# Reshaping a minibinder for a SnoaL-like protein

An arginine stands on a helix of our target, a SnoaL-like domain-containing protein, with an aspartate and a glutamate nearby. Its long side chain offers a surface to pack against, tipped with a positive charge. An 83-residue minibinder meets this site mainly through three β-strands.

Target sequence: MTRATQRDLVAEYFAGFRAGDHARILATLTDDVEWVIHGHRTTRGRAEFDGEIENPAFTGSPRLDVERVHEDGPVVVVTGEGRGVSVEHGPFRFAFNDLFTFRDGLIARVDSYVVPLGAAGS

Starting binder: SFYFKVRLESEEEREELKRVIERFAKEHGISIVYYLYVKRKNPSAAIMFYDDDDVDLLIEFLERLARINPEVEEALERARRRR

Co-folded model of the target and the binder:
Amino acid sequence: MTRATQRDLVAEYFAGFRAGDHARILATLTDDVEWVIHGHRTTRGRAEFDGEIENPAFTGSPRLDVERVHEDGPVVVVTGEGRGVSVEHGPFRFAFNDLFTFRDGLIARVDSYVVPLGAAGS
Amino acid sequence: SFYFKVRLESEEEREELKRVIERFAKEHGISIVYYLYVKRKNPSAAIMFYDDDDVDLLIEFLERLARINPEVEEALERARRRR
């Protein structure tokens, strides 16, 4: 008999984003979850989180390649790279760092740091 | 984990699914994480069963849910293929 681990829930969170599966993502979060997307906005609660999943500035589901996972107490830090499609600018690459803070066995806060990676600027 | 998603037909179905999931998890001392997504016109339940190495228990769980929601049959067939 096994309890869900923090790493298990982070894996489901990313699987949900890759699949465009809102219910899968939201299942990993507390009702009062806070999402701080540094340099962009902060959402509070599952409803606002859900609205940010479907950002109209972007199309399709992102490709997210998780590279590192670090866990310390109620915190899981994930780094990786991704690819998305901007409605205005087309395909783009990015590096990301997400800090997941857990409470009561679910994700209560996500701090997202997203760094654009450009073919022309690299 | 074993993940599946089904559409929710009614509020009564939603409440019955919730009760069965929570009771099953409590009775067996296991973790079942789920969300009943009722936003918009296509309500759904996302369900993650974490003790899926115990295939017989997983099948028992899915059989109980299939009595409530026939879409669970697809997940049940997936689980039976693991035996």

Nothing here has been measured: the structures and the effects on binding are all model predictions. Each design makes one or more substitutions in the working design, the best binder so far.

## Design 1: K5L

K5, on the binder's first strand, forms a salt bridge with target D21. In this model, K5L appears to leave the binder worse at binding. Leucine only grazes target A23 and cannot pair with a charge, which probably explains the loss. K5 stays.

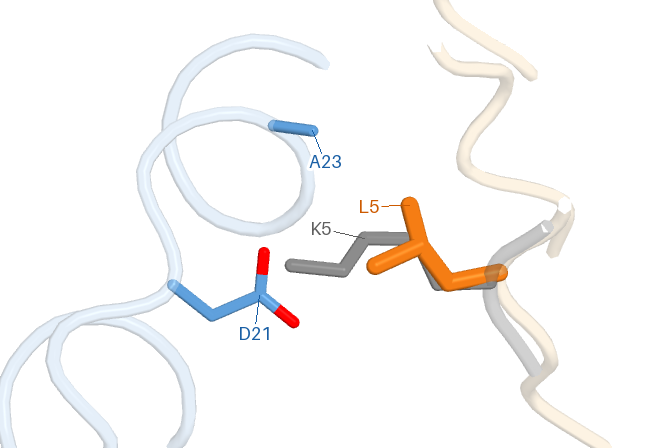
K5L near target D21 and A23, with the old side chain gray, the new one orange and target residues blue. Dashes in these pictures mark polar contacts in a single prediction; the text follows the consensus of the predictions, so the two can differ.

## Design 2: D51G

Binder D51 sits in a loop against target M1. Introduced into the working design, D51G produces a large predicted gain in binding and is carried forward. Glycine merely brushes target T2, so new contacts don't explain the gain. Shedding a charge or freeing the backbone may help the loop settle.

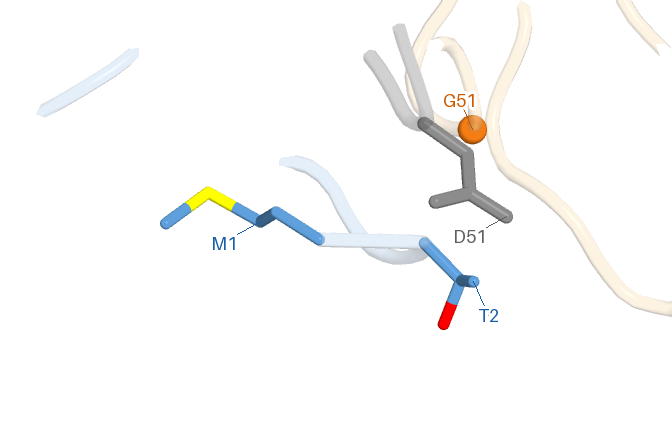
D51G beside target M1 and T2.

## Design 3: Y50F

On the binder's third strand, Y50 rests against target A4 and D8 and hydrogen-bonds to E12. With Y50F, the modelled interaction is reinforced. Phenylalanine keeps A4 and D8 and reaches target L9, which binder V33 releases. Nonpolar packing seems worth more here than the hydroxyl's bond, and F50 is kept.

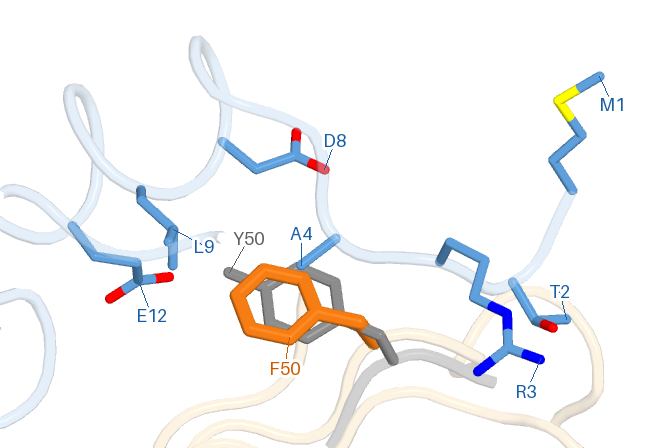
Y50F among target A4, D8, L9 and E12.

## Design 4: M48I

M48, on the same strand, lies against target E12 and R24. Predicted affinity following M48I turns out about unchanged. The shorter isoleucine touches only E12, but binder V33 regains target L9, one of several shifts that may cancel out. The working design keeps M48.

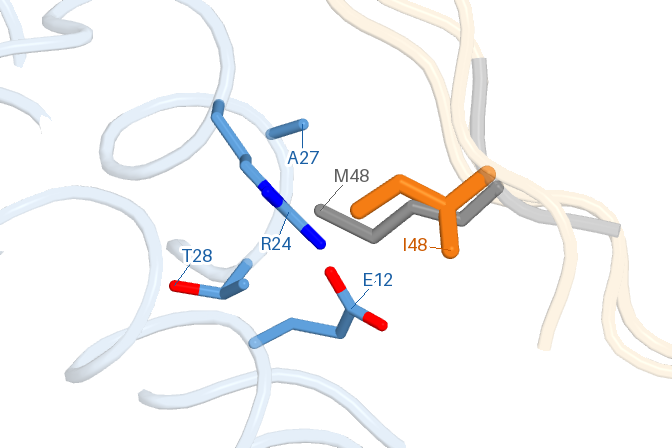
M48I with target E12, R24, A27 and T28.

## Design 5: I30V

Binder loop residue I30 touches target T2. I30V appears to leave the modelled binder no better or worse, and is not adopted. Valine still reaches T2, suggesting the extra carbon matters little, although binder S31 loses its hydrogen bond to the backbone of target A4.

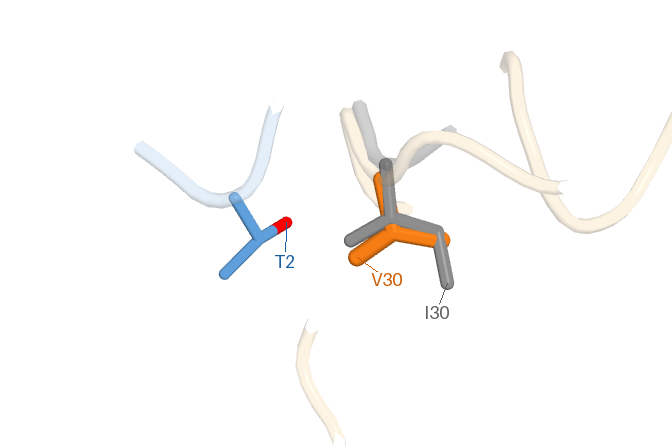
I30V next to target T2.

## Design 6: Y34A

Y34, on the binder's second strand, only skims target A27. Y34A produces a large loss in predicted binding and is dropped. Alanine makes no lasting target contact, and binder F50 slips off target L9. That hardly accounts for so much damage, so the tyrosine may support the binder's own fold.

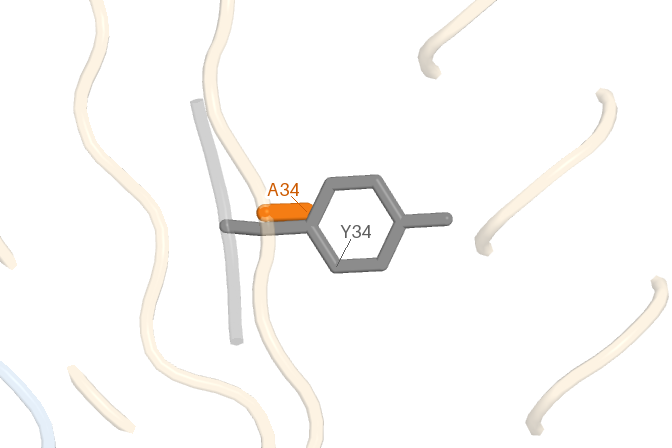
Y34A, with no target residue near enough to draw.

## Design 7: S1K, Y3E and Y37M

Binder S1, at the chain's tip, hydrogen-bonds to target E12. First-strand Y3 bonds to target D21 and leans on R24, while second-strand Y37 covers target H22, A23 and L26 and bonds to D50. With S1K, Y3E and Y37M, the computed interaction is severely undermined.

K1 pairs with target E12 and E3 with target R24, but each also meets like charge: K1 near R24, E3 near E12 and D21. M37 has no stable contact. Repulsion and lost aromatic packing could both contribute, and none of the three is kept.

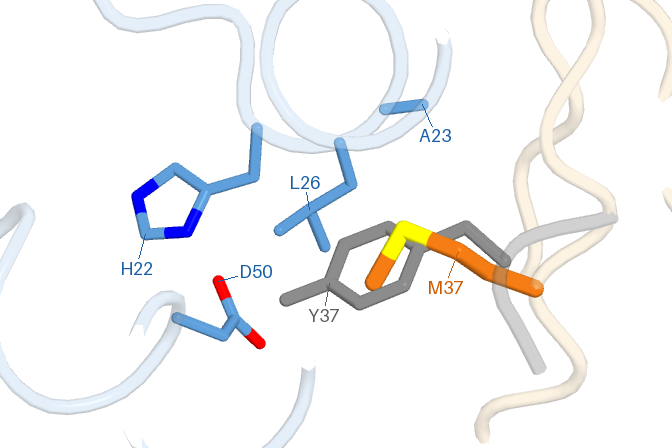
Y37M with target H22, A23, L26 and D50.

## Design 8: K39V

K39, on the binder's second strand, forms a salt bridge with target D50. Expected affinity following K39V turns out much the same, so K39 stays. Valine makes no persistent contact, which suggests the bridge adds little, as is common for charge pairs exposed to water.

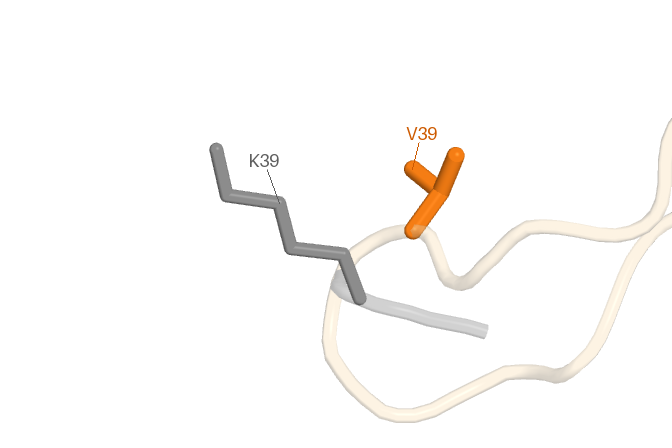
K39V, with the old binder overlaid on the new pose and no target residue near enough to draw.

## Design 9: F50R

Binder F50 nestles against target A4, D8 and L9. In this model, F50R appears to leave the binder far worse at binding. Arginine touches target T5 and L9 and bonds to T5's backbone, but binder S31 loses its hold on target T2, R3 and A4. The long, charged side chain may displace the target's N-terminal segment. F50 stays.

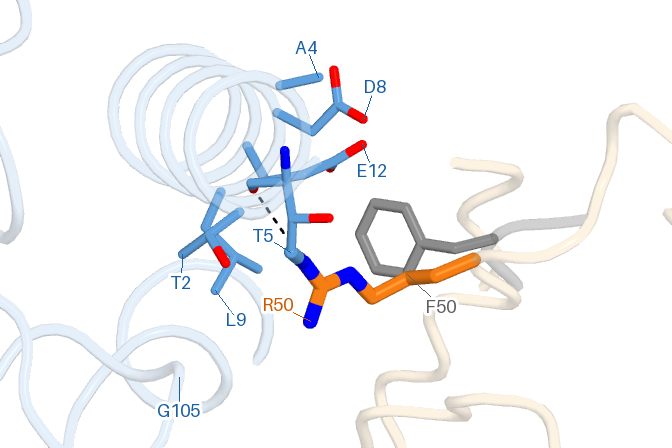
F50R among target A4, T5, D8, L9 and E12.

## Design 10: Y3F, R40M and G51K

Binder Y3 engages target D21 and R24. In the binder's loops, R40 has no regular partner and G51 grazes target T2. Together, Y3F, R40M and G51K produce a large predicted loss and are discarded.

F3 keeps R24 but lacks the hydroxyl that bonds to D21, while M40 and K51 make no lasting contact. Losing that bond or the glycine could be responsible, but their effects aren't separated.

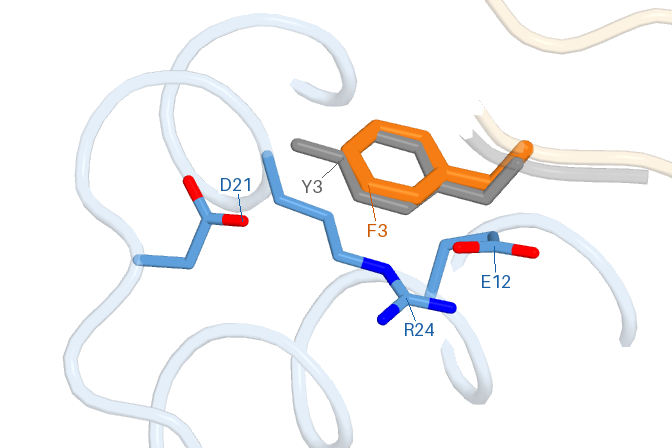
Y3F with target E12, D21 and R24.

## Design 11: Y3V

Y3V alone replaces the binder ring that spans target D21 and R24. The modelled interaction is badly undermined. Valine still touches R24, but the D21 bond disappears and binder M48 also leaves R24. A short, nonpolar side chain seems unable to serve both partners, and Y3 stays.

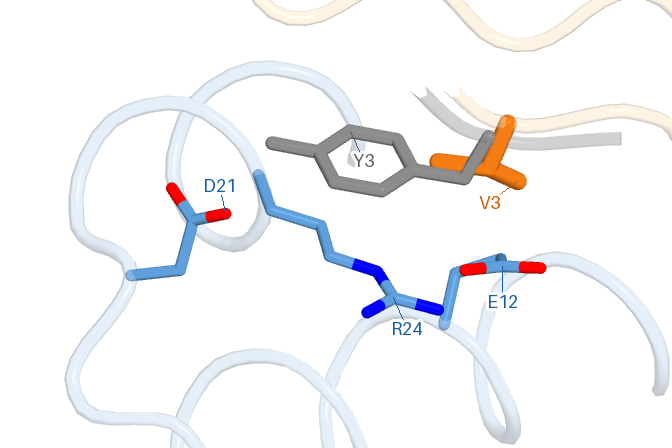
Y3V with target E12, D21 and R24.

## Design 12: M48R

Binder M48 contacts the oppositely charged target residues E12 and R24. Predicted affinity following M48R turns out far lower. Arginine forms a salt bridge with E12 but sits close to R24, and binder S1 loses its E12 bond. Repulsion and competition probably outweigh the new pair, and the substitution is rejected.

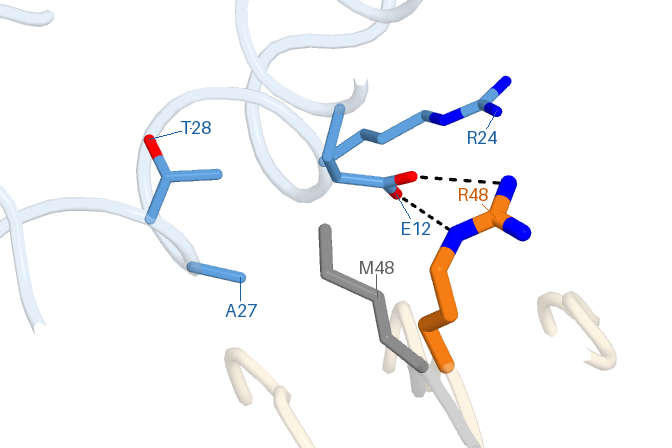
M48R with target E12, R24, A27 and T28.

## Design 13: A25K, Y37D and M48F

A25, on the binder's first helix, has no stable target contact. Binder Y37 covers target H22, A23, L26 and D50, and M48 meets target E12 and R24. In this model, A25K, Y37D and M48F appear to weaken binding, and are left behind.

K25 remains unengaged, D37 touches only A23, and F48 adds target A27 and T28. Losing the tyrosine's broad surface may outweigh that extra packing, though no substitution is isolated.

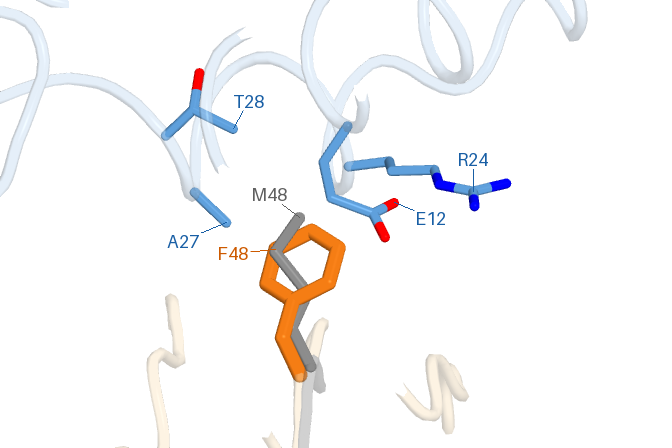
M48F with target E12, R24, A27 and T28.

## Design 14: S44V, M48I and D53E

On the binder's third strand, S44 skims target A23 and M48 meets target E12 and R24. Binder loop residue D53 has no consistent partner. Introduced together, S44V, M48I and D53E produce a predicted gain, and all are carried forward.

V44 has no firm contact, I48 keeps E12, and E53 brushes target T2. Elsewhere, binder V33 gains target L9 and L106 and binder Y35 gains A23, while K5 and S31 give up some contacts. Better nonpolar seating of the second strand may explain the result. M48I alone was about neutral, so the gain seems to need at least one of its companions.

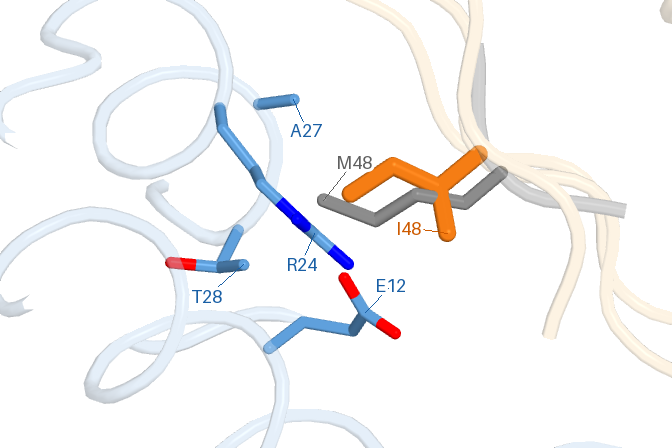
M48I facing target E12, R24, A27 and T28.

## Design 15: G29E, S31Q and Y35W

Binder loop residue G29 lightly touches target M1, T2 and R3. On the second strand, S31 bonds to the backbone of target A4, and Y35 lies across target A23, L26, A27 and R46. With G29E, S31Q and Y35W, the computed interaction is sharply undermined, and the set is dropped.

E29 still grazes M1 and R3, and W35 keeps the tyrosine's partners, but Q31 bonds to the backbone of target G105 instead. Binder V33 loses target L9. Larger side chains may unseat the strand, though the blame can't be assigned.

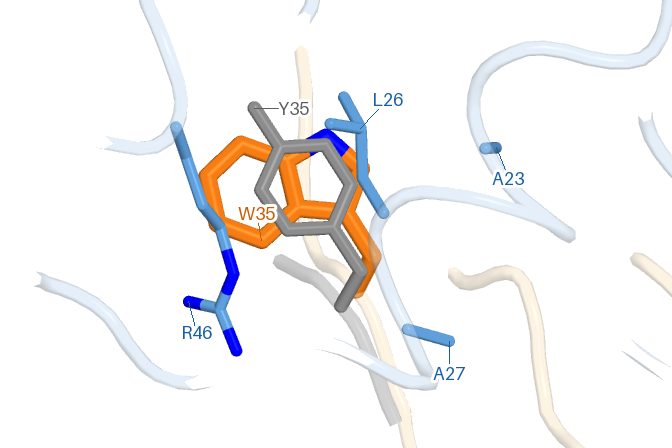
Y35W against target A23, L26, A27 and R46.

## Design 16: K5G

Binder K5 still forms its salt bridge with target D21. Expected affinity following K5G turns out much lower, so lysine stays. Glycine holds no target contact, and binder V33 loses target L9. As with leucine, the missing charge pair is a likely cause, and glycine may also loosen the strand.

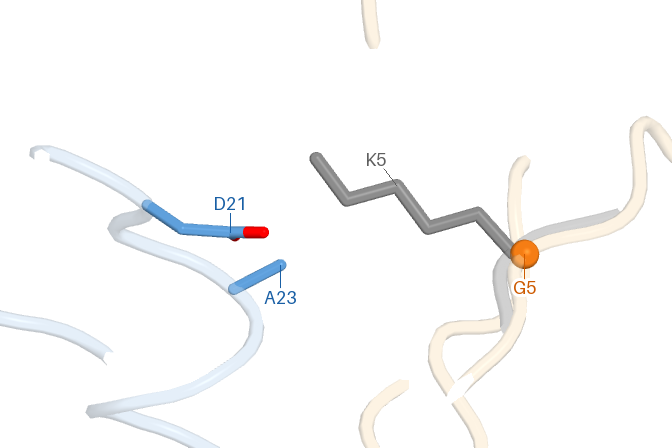
K5G near target D21 and A23.

## Design 17: Y3N

Binder Y3 rests on target D21 and R24 and hydrogen-bonds to D21. In this model, Y3N appears to leave the binder worse at binding, and is not kept. Asparagine touches and bonds to R24 but gives up D21, while binder V33 loses target L9. The new bond seems only a partial replacement for tyrosine's reach.

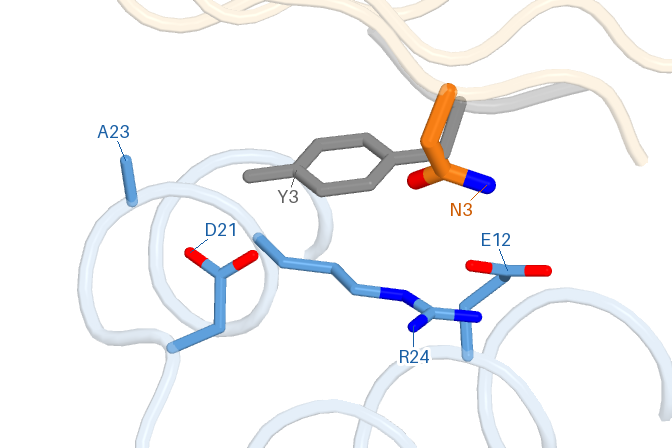
Y3N with target E12, D21, A23 and R24.

## What this target wants

The best binder overall is design 14, carrying S44V, M48I, Y50F, D51G and D53E. It is predicted to bind far better than the starting binder, and its interface is modelled with confidence.

Final binder: SFYFKVRLESEEEREELKRVIERFAKEHGISIVYYLYVKRKNPVAAIIFFGDEDVDLLIEFLERLARINPEVEEALERARRRR

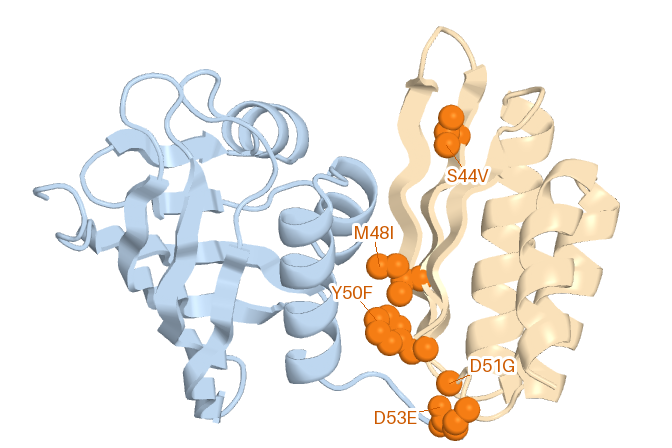
The final complex, with the target pale blue, the binder pale orange and side chains that differ from the start as orange spheres.

At the charged patch, the predictions favor binder Y3 spanning target D21 and R24, with K5 pairing with D21. Binder position 48 suits an uncharged methionine or isoleucine. Adding a charge there is risky, since attracting target E12 can mean repelling R24.

For packing, they favor phenylalanine at binder position 50, against target A4, D8, L9 and E12, followed by glycine at 51. The second strand supplies a small S31 bonded to target A4, V33 against target L9, A27 and L106, and Y35 across target A23, L26, A27 and R46. Binder Y37 touches only A23 in the final model. The case for keeping S31, Y35 and Y37 is tentative, since they were changed only in combinations, and V33 was never varied.

The predictions argue against arginine at binder position 48 or 50, shrinking Y3, removing K5's charge, or cutting Y34 to alanine despite its scant contact. Binder positions 30 and 39 look more forgiving, each accepting valine with little predicted change.